# Reading a Binding Site Through a Binder's Side Chains

Trp58 is the residue to notice first: a broad aromatic surface on the target, close to a loop running from Gly68 to Pro76. Around them lie helices bearing acids (Glu113, Glu117, Glu118), a greasy patch (Met110, Leu114, Val121, Leu122) and the basic Lys126. A good binder has to satisfy all of these at once.

The target is a DinB family protein from Radiobacillus. The binder is a 74-residue miniprotein that meets it with two helices and the loops beside them. Structures and outcomes here are all computed, not measured, so experiments could tell a different story.

Target sequence: MISSLEIYKKQRMYSWNKEGWFVPLSLSLEGLGATDAAWKPPQGGNTIWQMVNHMNYWNERILLGLNGKSYVSNLPNEDTFGDPGHAEDTSGWSDTLKRTHRIANEIEKMLDELTEEELQVLPVYKDLSEWMMHDAYHTGQIVLLRKLQGSWPMKRG

Starting binder: SIFSELTDPAERRAYALDLAKVIKRRAGMRGVALEDVEVTDDEVDAVFAELEAEEALEQELEAQGRPPYPGRWQ

Backbone model:
Amino acid sequence: MISSLEIYKKQRMYSWNKEGWFVPLSLSLEGLGATDAAWKPPQGGNTIWQMVNHMNYWNERILLGLNGKSYVSNLPNEDTFGDPGHAEDTSGWSDTLKRTHRIANEIEKMLDELTEEELQVLPVYKDLSEWMMHDAYHTGQIVLLRKLQGSWPMKRG
Amino acid sequence: SIFSELTDPAERRAYALDLAKVIKRRAGMRGVALEDVEVTDDEVDAVFAELEAEEALEQELEAQGRPPYPGRWQ
């Protein structure tokens, strides 16, 4: 029998850094600079930078939950997207991406260290099946925005 | 949360005990089987208090019409 933990580990892998049926988050951000991350969609909506802030926020809350800590958000969802970013702010974008990579690595480490018995006891357990779809959902938005702005490599597939 | 769905006081306490063992094992006893992790009544009381505080926060957010978790994805 494949455990929930084994399924979640595979889902994280294909959502973060392994290309399966779709592009994972890390590859959707590859080669993207601050200018394109801060690019505002023509009719409004969040920038790619804001989408990454939002995912960093919720993934860090999940990481807290995997550590047995409180993960209930005090922020309205719209506030989790943060600053839209600035075209010239290369160091700010780099810092945002470093946070993304750090959180992804820590989640992977936590899932590798937990047993199925431990995972099922954590309060966050009931939310994990929904959470697993969250990064892929926003990755799809990021890829679409990159196609619209002209920053999506033709050879990605 | 799982805790908030339990109504029996004995079951709520047992859940806090199980969670206290997981937290302690992960903090420094990763080579020890979960069933062999020993926790004190004080350690269980602390975890129980945190669970009740989280439950109260969830109830407050729900009364305000705000979800305690991501409710609207963009």

Each variant below is built on the best design so far and compared with it.

## 1. I2T + P70Y

Is the I2T + P70Y variant predicted to strengthen or weaken binding to the target? Predicted to strengthen it, so both swaps are carried forward. Both positions are in loops. Ile2 touches the target only lightly, while Thr2 packs against Lys126. Pro70 gives up its packing on Trp58, and Tyr70 just grazes Asn77. Elsewhere, the binder's Glu58 forms a salt bridge with Lys126, a natural pairing of opposite charges that may help. The two swaps can't be credited separately.

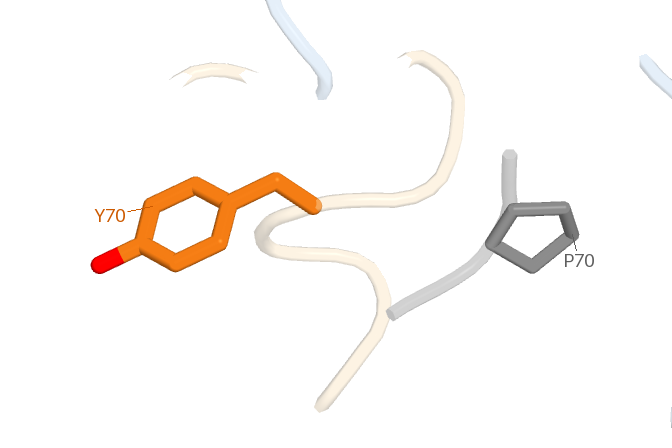
Close-up of P70Y, old side chain gray and new one orange; no target residue, which would be blue, is close enough to be drawn. These views use one predicted model apiece and draw its polar contacts as dashes; some don't hold up in repeat predictions, and the text doesn't count them.

## 2. L34K + R72T

Does L34K + R72T leave the binder binding the target better or worse than the best design so far? Neither; predicted binding looks about equal, and the best design stays as it was. In the loop after helix 1, Leu34 packs on Glu117, and Lys34 replaces that with a salt bridge. Arg72, in the tail, has no steady contact, and Thr72 only brushes Asn77. Lysine suits an acidic neighbor, but here one reasonable contact seems to have replaced another.

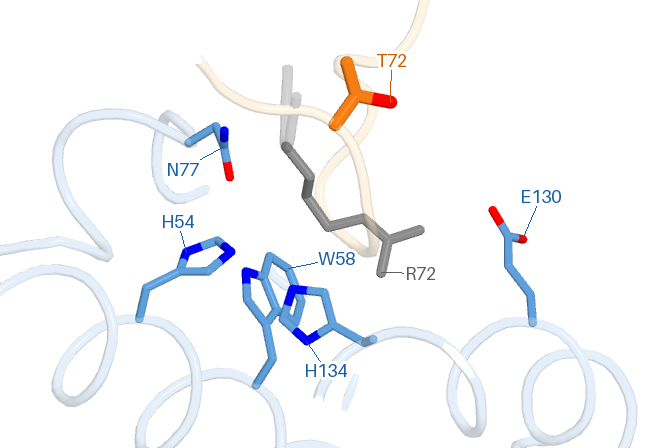
Close-up of R72T, with the target's His54, Trp58, Asn77, Glu130 and His134.

## 3. E54K + Y69T + G71S

Compared with the best design so far, does the E54K + Y69T + G71S version improve binding to the target? No, predicted binding declines sharply, and the swaps are dropped. Glu54, on helix 2, packs on Ser70 and Val72 and hydrogen-bonds to the backbone of Tyr71 and Val72. Tyr69 packs on Trp58 and Asp127 and hydrogen-bonds to Asp127, while Gly71 uses its own backbone to hydrogen-bond with Asn77. The model can't place the new version reliably, so its contacts can't be read. Reversing the charge at 54 is a plausible contributor, but the three swaps came together.

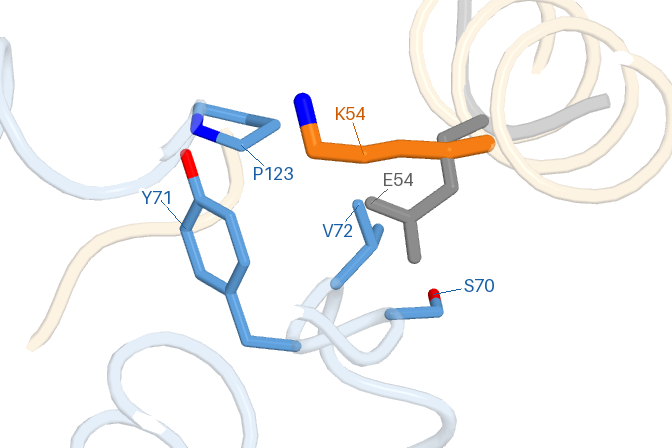
Close-up of E54K, with the target's Ser70, Tyr71, Val72 and Pro123.

## 4. D18F + R30L + E58H

Should D18F + R30L + E58H be prioritized when choosing which binders to make? No, deprioritize it; predicted binding falls a long way, and the best design stands. On helix 1, Phe18 packs on Glu117 as well as Val121, which Asp18 already touched. Leu30, in the loop, loses Arg30's salt bridge with Glu113. On helix 2, His58 barely reaches Val72 and Lys126, where Glu58 packed on the first and paired with the second. Losing that acid opposite Lys126 may be part of the cost, though no swap is isolated.

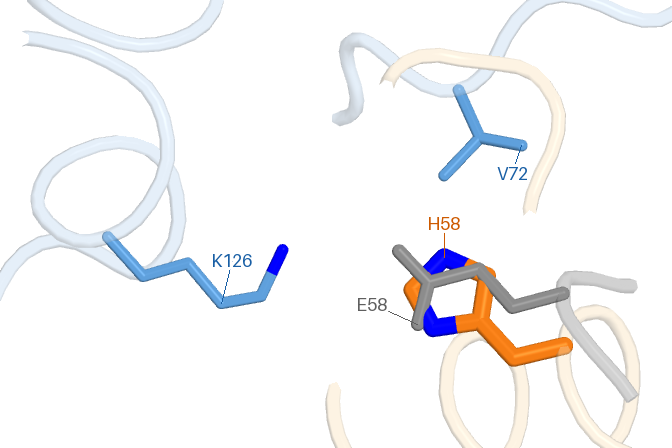
Close-up of E58H, with the target's Val72 and Lys126.

## 5. L34I + E54I + R72Q

Would L34I + E54I + R72Q be a step backward for this binder? Yes, predicted binding worsens, and none of the swaps is kept. Ile34 only skims Glu117 and Glu118, where Leu34 packed on Glu117. Ile54 packs on Ser70, Tyr71 and Pro123 but loses Glu54's hydrogen bonds to the loop backbone. Gln72 makes only light contact with Asn77 and His134. The likeliest reason is at 54, where a nonpolar side chain can't replace those hydrogen bonds, but the bundle leaves this open.

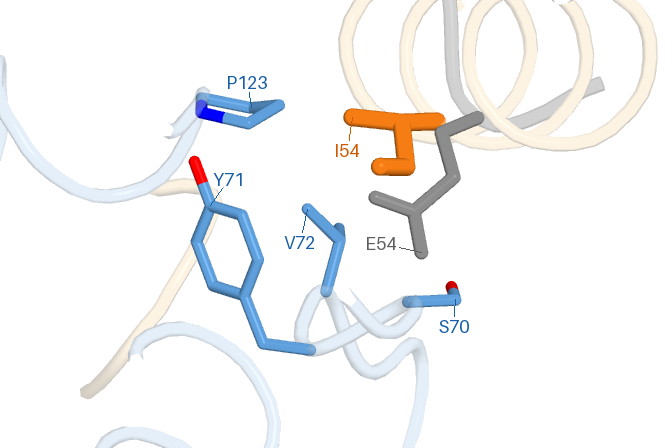
Close-up of E54I, with the target's Ser70, Tyr71, Val72 and Pro123.

## 6. I23M + R30F + E50N

Is the I23M + R30F + E50N variant predicted to strengthen or weaken binding? Neither; it stays about the same, and so does the best design. On helix 1, Met23 packs on Gly68 just as Ile23 does, both being nonpolar and similar in size. Phe30 makes no steady contact, so Arg30's salt bridge with Glu113 is gone. On helix 2, residue 50 touches Ser70 only lightly either way. That salt bridge may therefore matter little, unless another swap hides its loss.

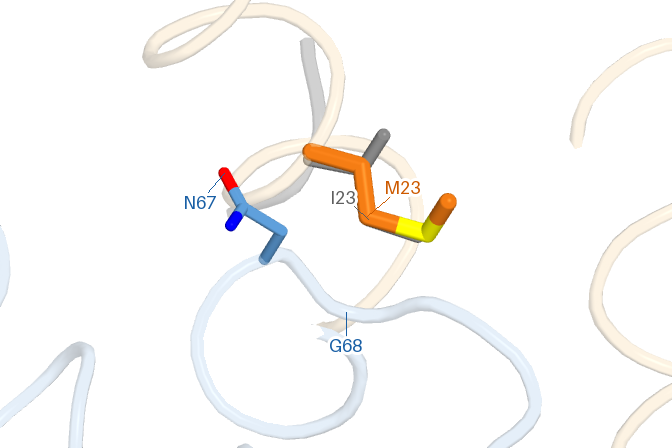
Close-up of I23M, with the target's Asn67 and Gly68.

## 7. E54D

Does E54D leave the binder better or worse than the best design so far? Better, by prediction, and Asp54 is carried forward. It keeps Glu54's packing on Ser70 and Val72 and its hydrogen bonds to the backbone of Tyr71 and Val72, then adds one to Ser70. Nearby, Glu50 also hydrogen-bonds to Ser70's backbone. With a single swap, the gain can be traced to this position: the shorter acid keeps the charge and seems to suit the polar loop better.

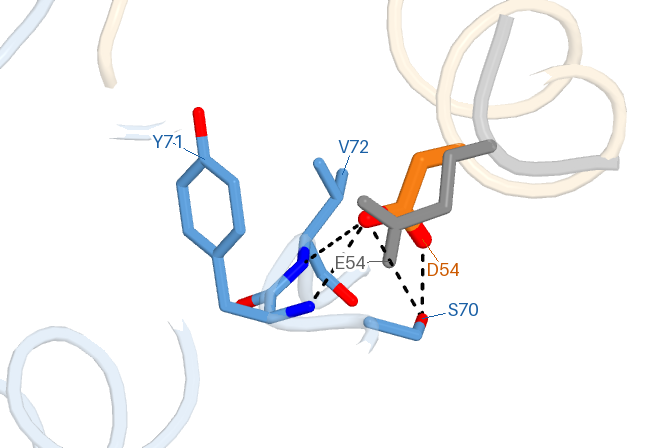
Close-up of E54D, with the target's Ser70, Tyr71 and Val72.

## 8. D18A + R26I + R30K

Compared with the best design so far, has the D18A + R26I + R30K version improved binding? Yes, predicted binding improves, and all three swaps are kept. On helix 1, Arg26 packs on Met110, Leu114 and Glu118 and forms a salt bridge with Glu113. Ile26 gives up that charge pairing and packs on Asn67 and Met110. Ala18 touches Val121 as lightly as Asp18 did, and Lys30 has no steady contact. Meanwhile Arg25 gains a hydrogen bond to Glu113's backbone. A nonpolar side chain beside Met110 is a sensible match, but the swaps share the credit.

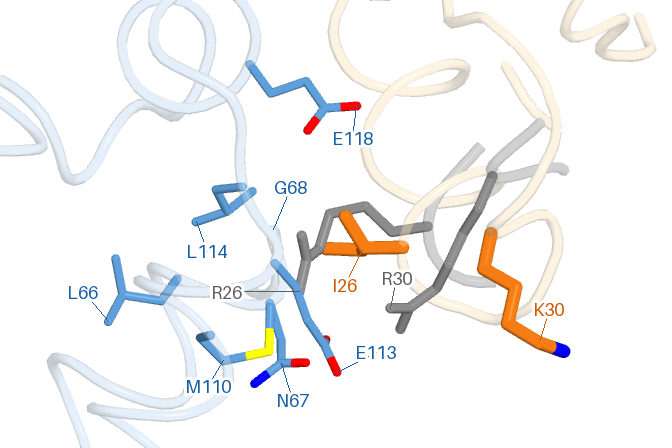
Close-up of R26I and R30K, with the target's Leu66, Asn67, Gly68, Met110, Glu113, Leu114 and Glu118.

## 9. M29P + P67S + R72P

Should M29P + P67S + R72P be prioritized when choosing which binders to make? Yes, prioritize it; predicted binding rises, and the swaps are carried forward. All three sit in loops. Residues 29 and 67 have no steady contact before or after, while Pro72 packs on Asn77, where Arg72 held nothing steadily. Val22 now packs on Leu122 and Pro68 on Val72, but Tyr15 loses its hydrogen bond to Val121's backbone. With gains and losses mixed, the contacts don't fully explain the result.

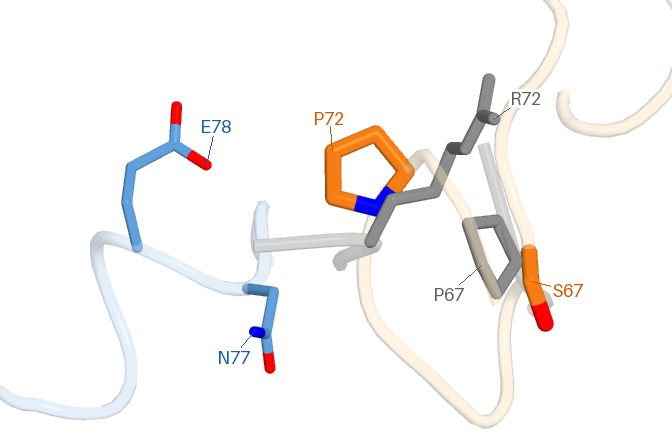
Close-up of R72P and P67S, with the target's Asn77 and Glu78.

## 10. P68H

Would P68H be a step backward for this binder? No, more like standing still: predicted binding is about the same, and Pro68 stays. In its loop, Pro68 packs on Val72 and shares a backbone-to-backbone hydrogen bond with Ser73. His68 loses both and packs on Trp58 instead. An aromatic ring stacking up against tryptophan's surface is reasonable chemistry, and it may offset what is lost.

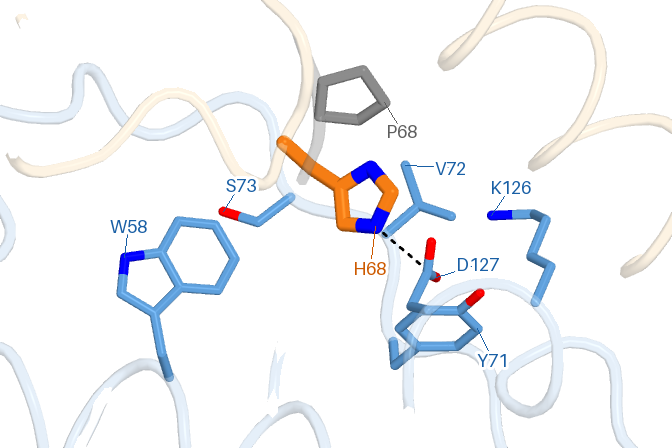
Close-up of P68H, with the target's Trp58, Tyr71, Val72, Ser73, Lys126 and Asp127.

## 11. R25V + L34E + L61M

Is the R25V + L34E + L61M variant predicted to strengthen or weaken binding? Predicted to weaken it, by a large margin, so it is set aside. On helix 1, Arg25 forms a salt bridge with Glu118 and hydrogen-bonds to Glu113's backbone; Val25 barely touches Glu118. Glu34 loses Leu34's packing on Glu117. On helix 2, Met61 still packs on Asn74, as Leu61 did. Together, the swaps remove a positive charge and add a negative one near target acids, a likely but unproven cause.

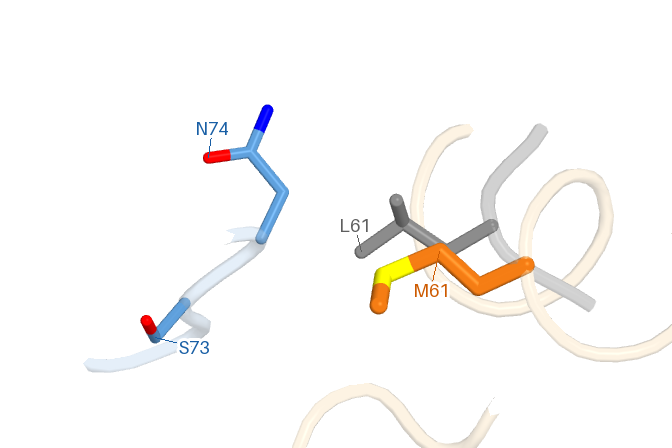
Close-up of L61M, with the target's Ser73 and Asn74.

## 12. Y69R

Does Y69R leave the binder better or worse than the best design so far? Neither; predicted binding looks about equal, and Tyr69 is retained. This loop tyrosine packs on Tyr71, Val72 and Lys126. Arg69 still packs on Tyr71, adds a hydrogen bond to it and forms a salt bridge with Asp127. It also sits near Lys126, whose like charge may cancel some of the benefit.

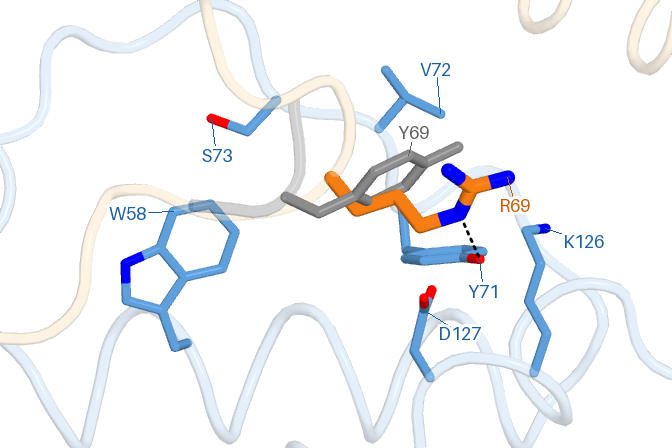
Close-up of Y69R, with the target's Trp58, Tyr71, Val72, Ser73, Lys126 and Asp127.

## 13. I23H + E50Q + P68T

Compared with the best design so far, has the I23H + E50Q + P68T version improved binding? No, predicted binding declines, and the best design is unchanged. His23 still packs on Gly68, and Gln50 on Ser70. Thr68 only grazes Trp58, Val72 and Ser73, losing Pro68's packing and backbone hydrogen bond. Tyr69 also lets go of Tyr71 and Val72. Small, polar Thr68 may offer too little surface here, though the swaps were tried together.

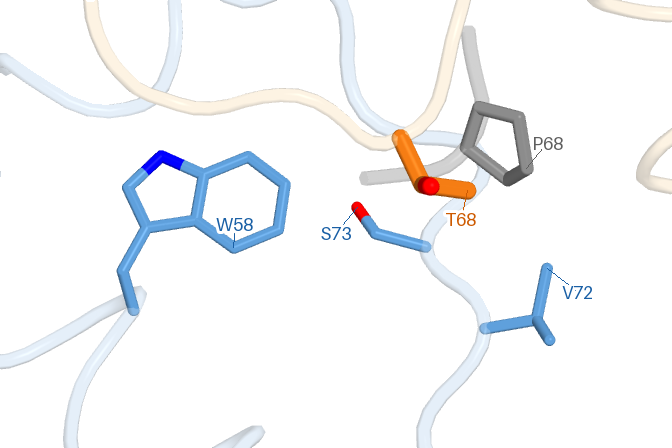
Close-up of P68T, with the target's Trp58, Val72 and Ser73.

## 14. I26Y + E50I + L61I

Should I26Y + E50I + L61I be prioritized when choosing which binders to make? No, deprioritize it; predicted binding falls sharply, and Ile26, Glu50 and Leu61 remain. Tyr26 keeps Ile26's packing on Asn67, Met110 and Leu114 and adds a hydrogen bond to Leu66's backbone. Ile50 barely touches Ser70, while Ile61 still packs on Asn74. Elsewhere, Leu19 and Val22 come away from Leu122. Tyrosine's extra bulk could be disruptive, but the contacts don't settle it.

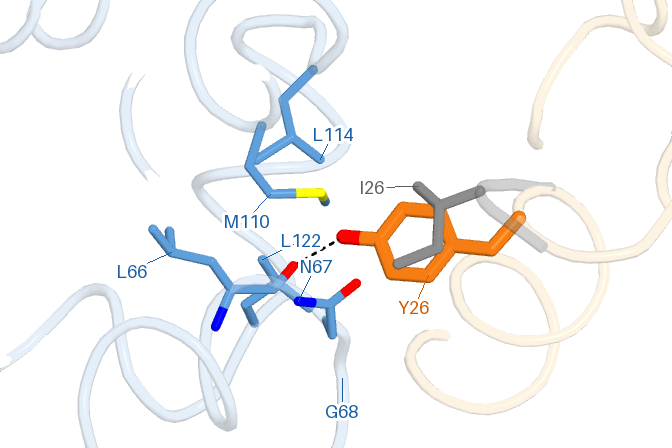
Close-up of I26Y, with the target's Leu66, Asn67, Gly68, Met110, Leu114 and Leu122.

## 15. Y15F

Would Y15F be a step backward for this binder? No, predicted binding holds level, and the best design keeps Tyr15. On helix 1, both Tyr15 and Phe15 pack on Pro123. The swap removes only a hydroxyl, which has no hydrogen bond to the target in the best design so far, so a small effect makes sense.

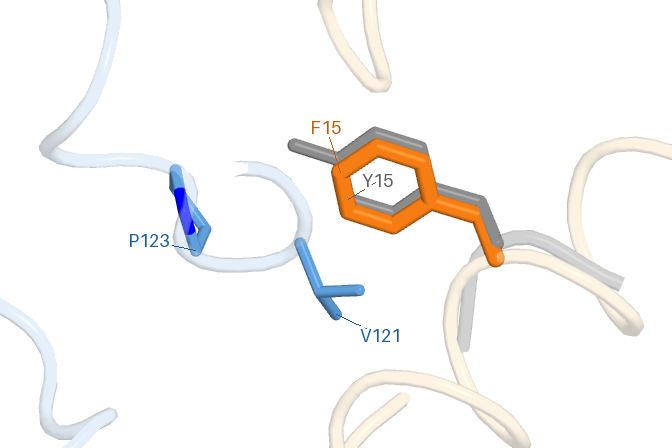
Close-up of Y15F, with the target's Val121 and Pro123.

## 16. I26A

Is the I26A variant predicted to strengthen or weaken binding? Predicted to weaken it, by a large margin, so Ile26 stays. Ile26 packs on Asn67, Met110 and Leu114; Ala26 has no steady contact at all. Arg25's hydrogen bond to Glu113's backbone disappears too. Because this is a single swap, the loss traces to position 26, where alanine is probably too small to fill the space.

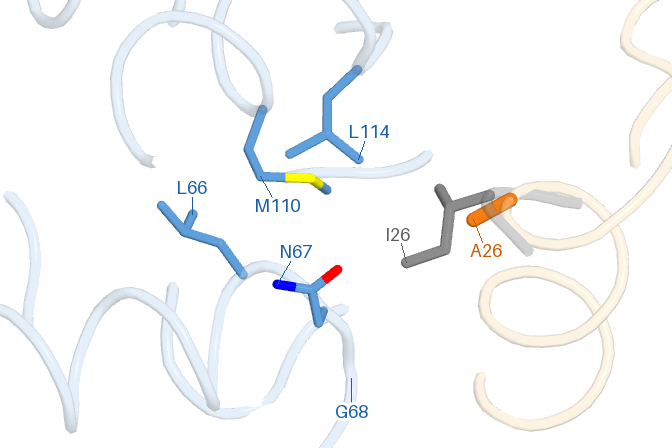
Close-up of I26A, with the target's Leu66, Asn67, Gly68, Met110 and Leu114.

## The design that comes out on top

The overall best is the design from the ninth variant, carrying I2T, D18A, R26I, M29P, R30K, E54D, P67S, P70Y and R72P. It is predicted to bind far better than the starting binder, through an interface the model places with confidence.

Final binder: STFSELTDPAERRAYALALAKVIKRIAGPKGVALEDVEVTDDEVDAVFAELEADEALEQELEAQGRSPYYGPWQ

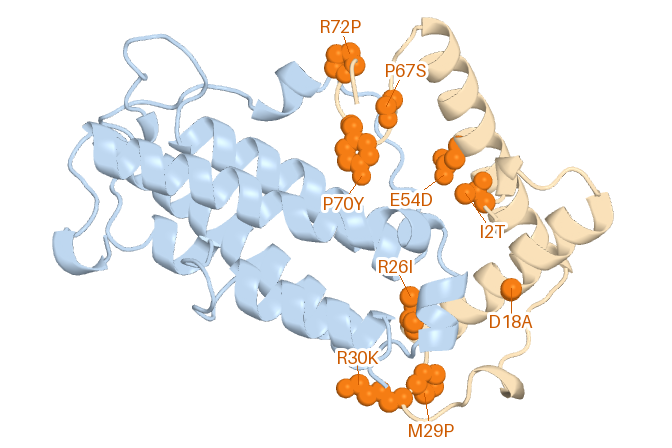
The whole final complex, target pale blue and binder pale orange, with side chains that differ from the start as orange spheres.

## What this target wants from a binder

On helix 1, the predictions favor a mid-sized nonpolar side chain at 26, set against Met110 and Leu114. Alanine is clearly too little there, and tyrosine fared badly in a bundle. Leu19 and Val22 extend the greasy contact toward Leu122. Beside them, Arg25 answers Glu118; losing it coincided with a large predicted drop, though other swaps came along.

On helix 2, position 54 wants a short acid facing the Ser70 to Val72 loop. Aspartate beat glutamate on its own, while lysine and isoleucine appeared only in weaker bundles. Leu57 and Leu61 pack on Asn74, but swaps at 61 were never tested alone.

The loops are more forgiving. Position 68 accepts proline or histidine, and 69 tyrosine or arginine, at about equal predicted binding; threonine at either appeared only in weaker bundles. Position 34 seems to accept leucine or lysine near Glu117, whereas an acid there is best avoided on charge grounds. Proline at 72 came with a gain, but its own share is unknown.

The broad lesson is to match each neighborhood: nonpolar bulk for the greasy patch, positive charge for the acids, and a compact acid for the polar loop.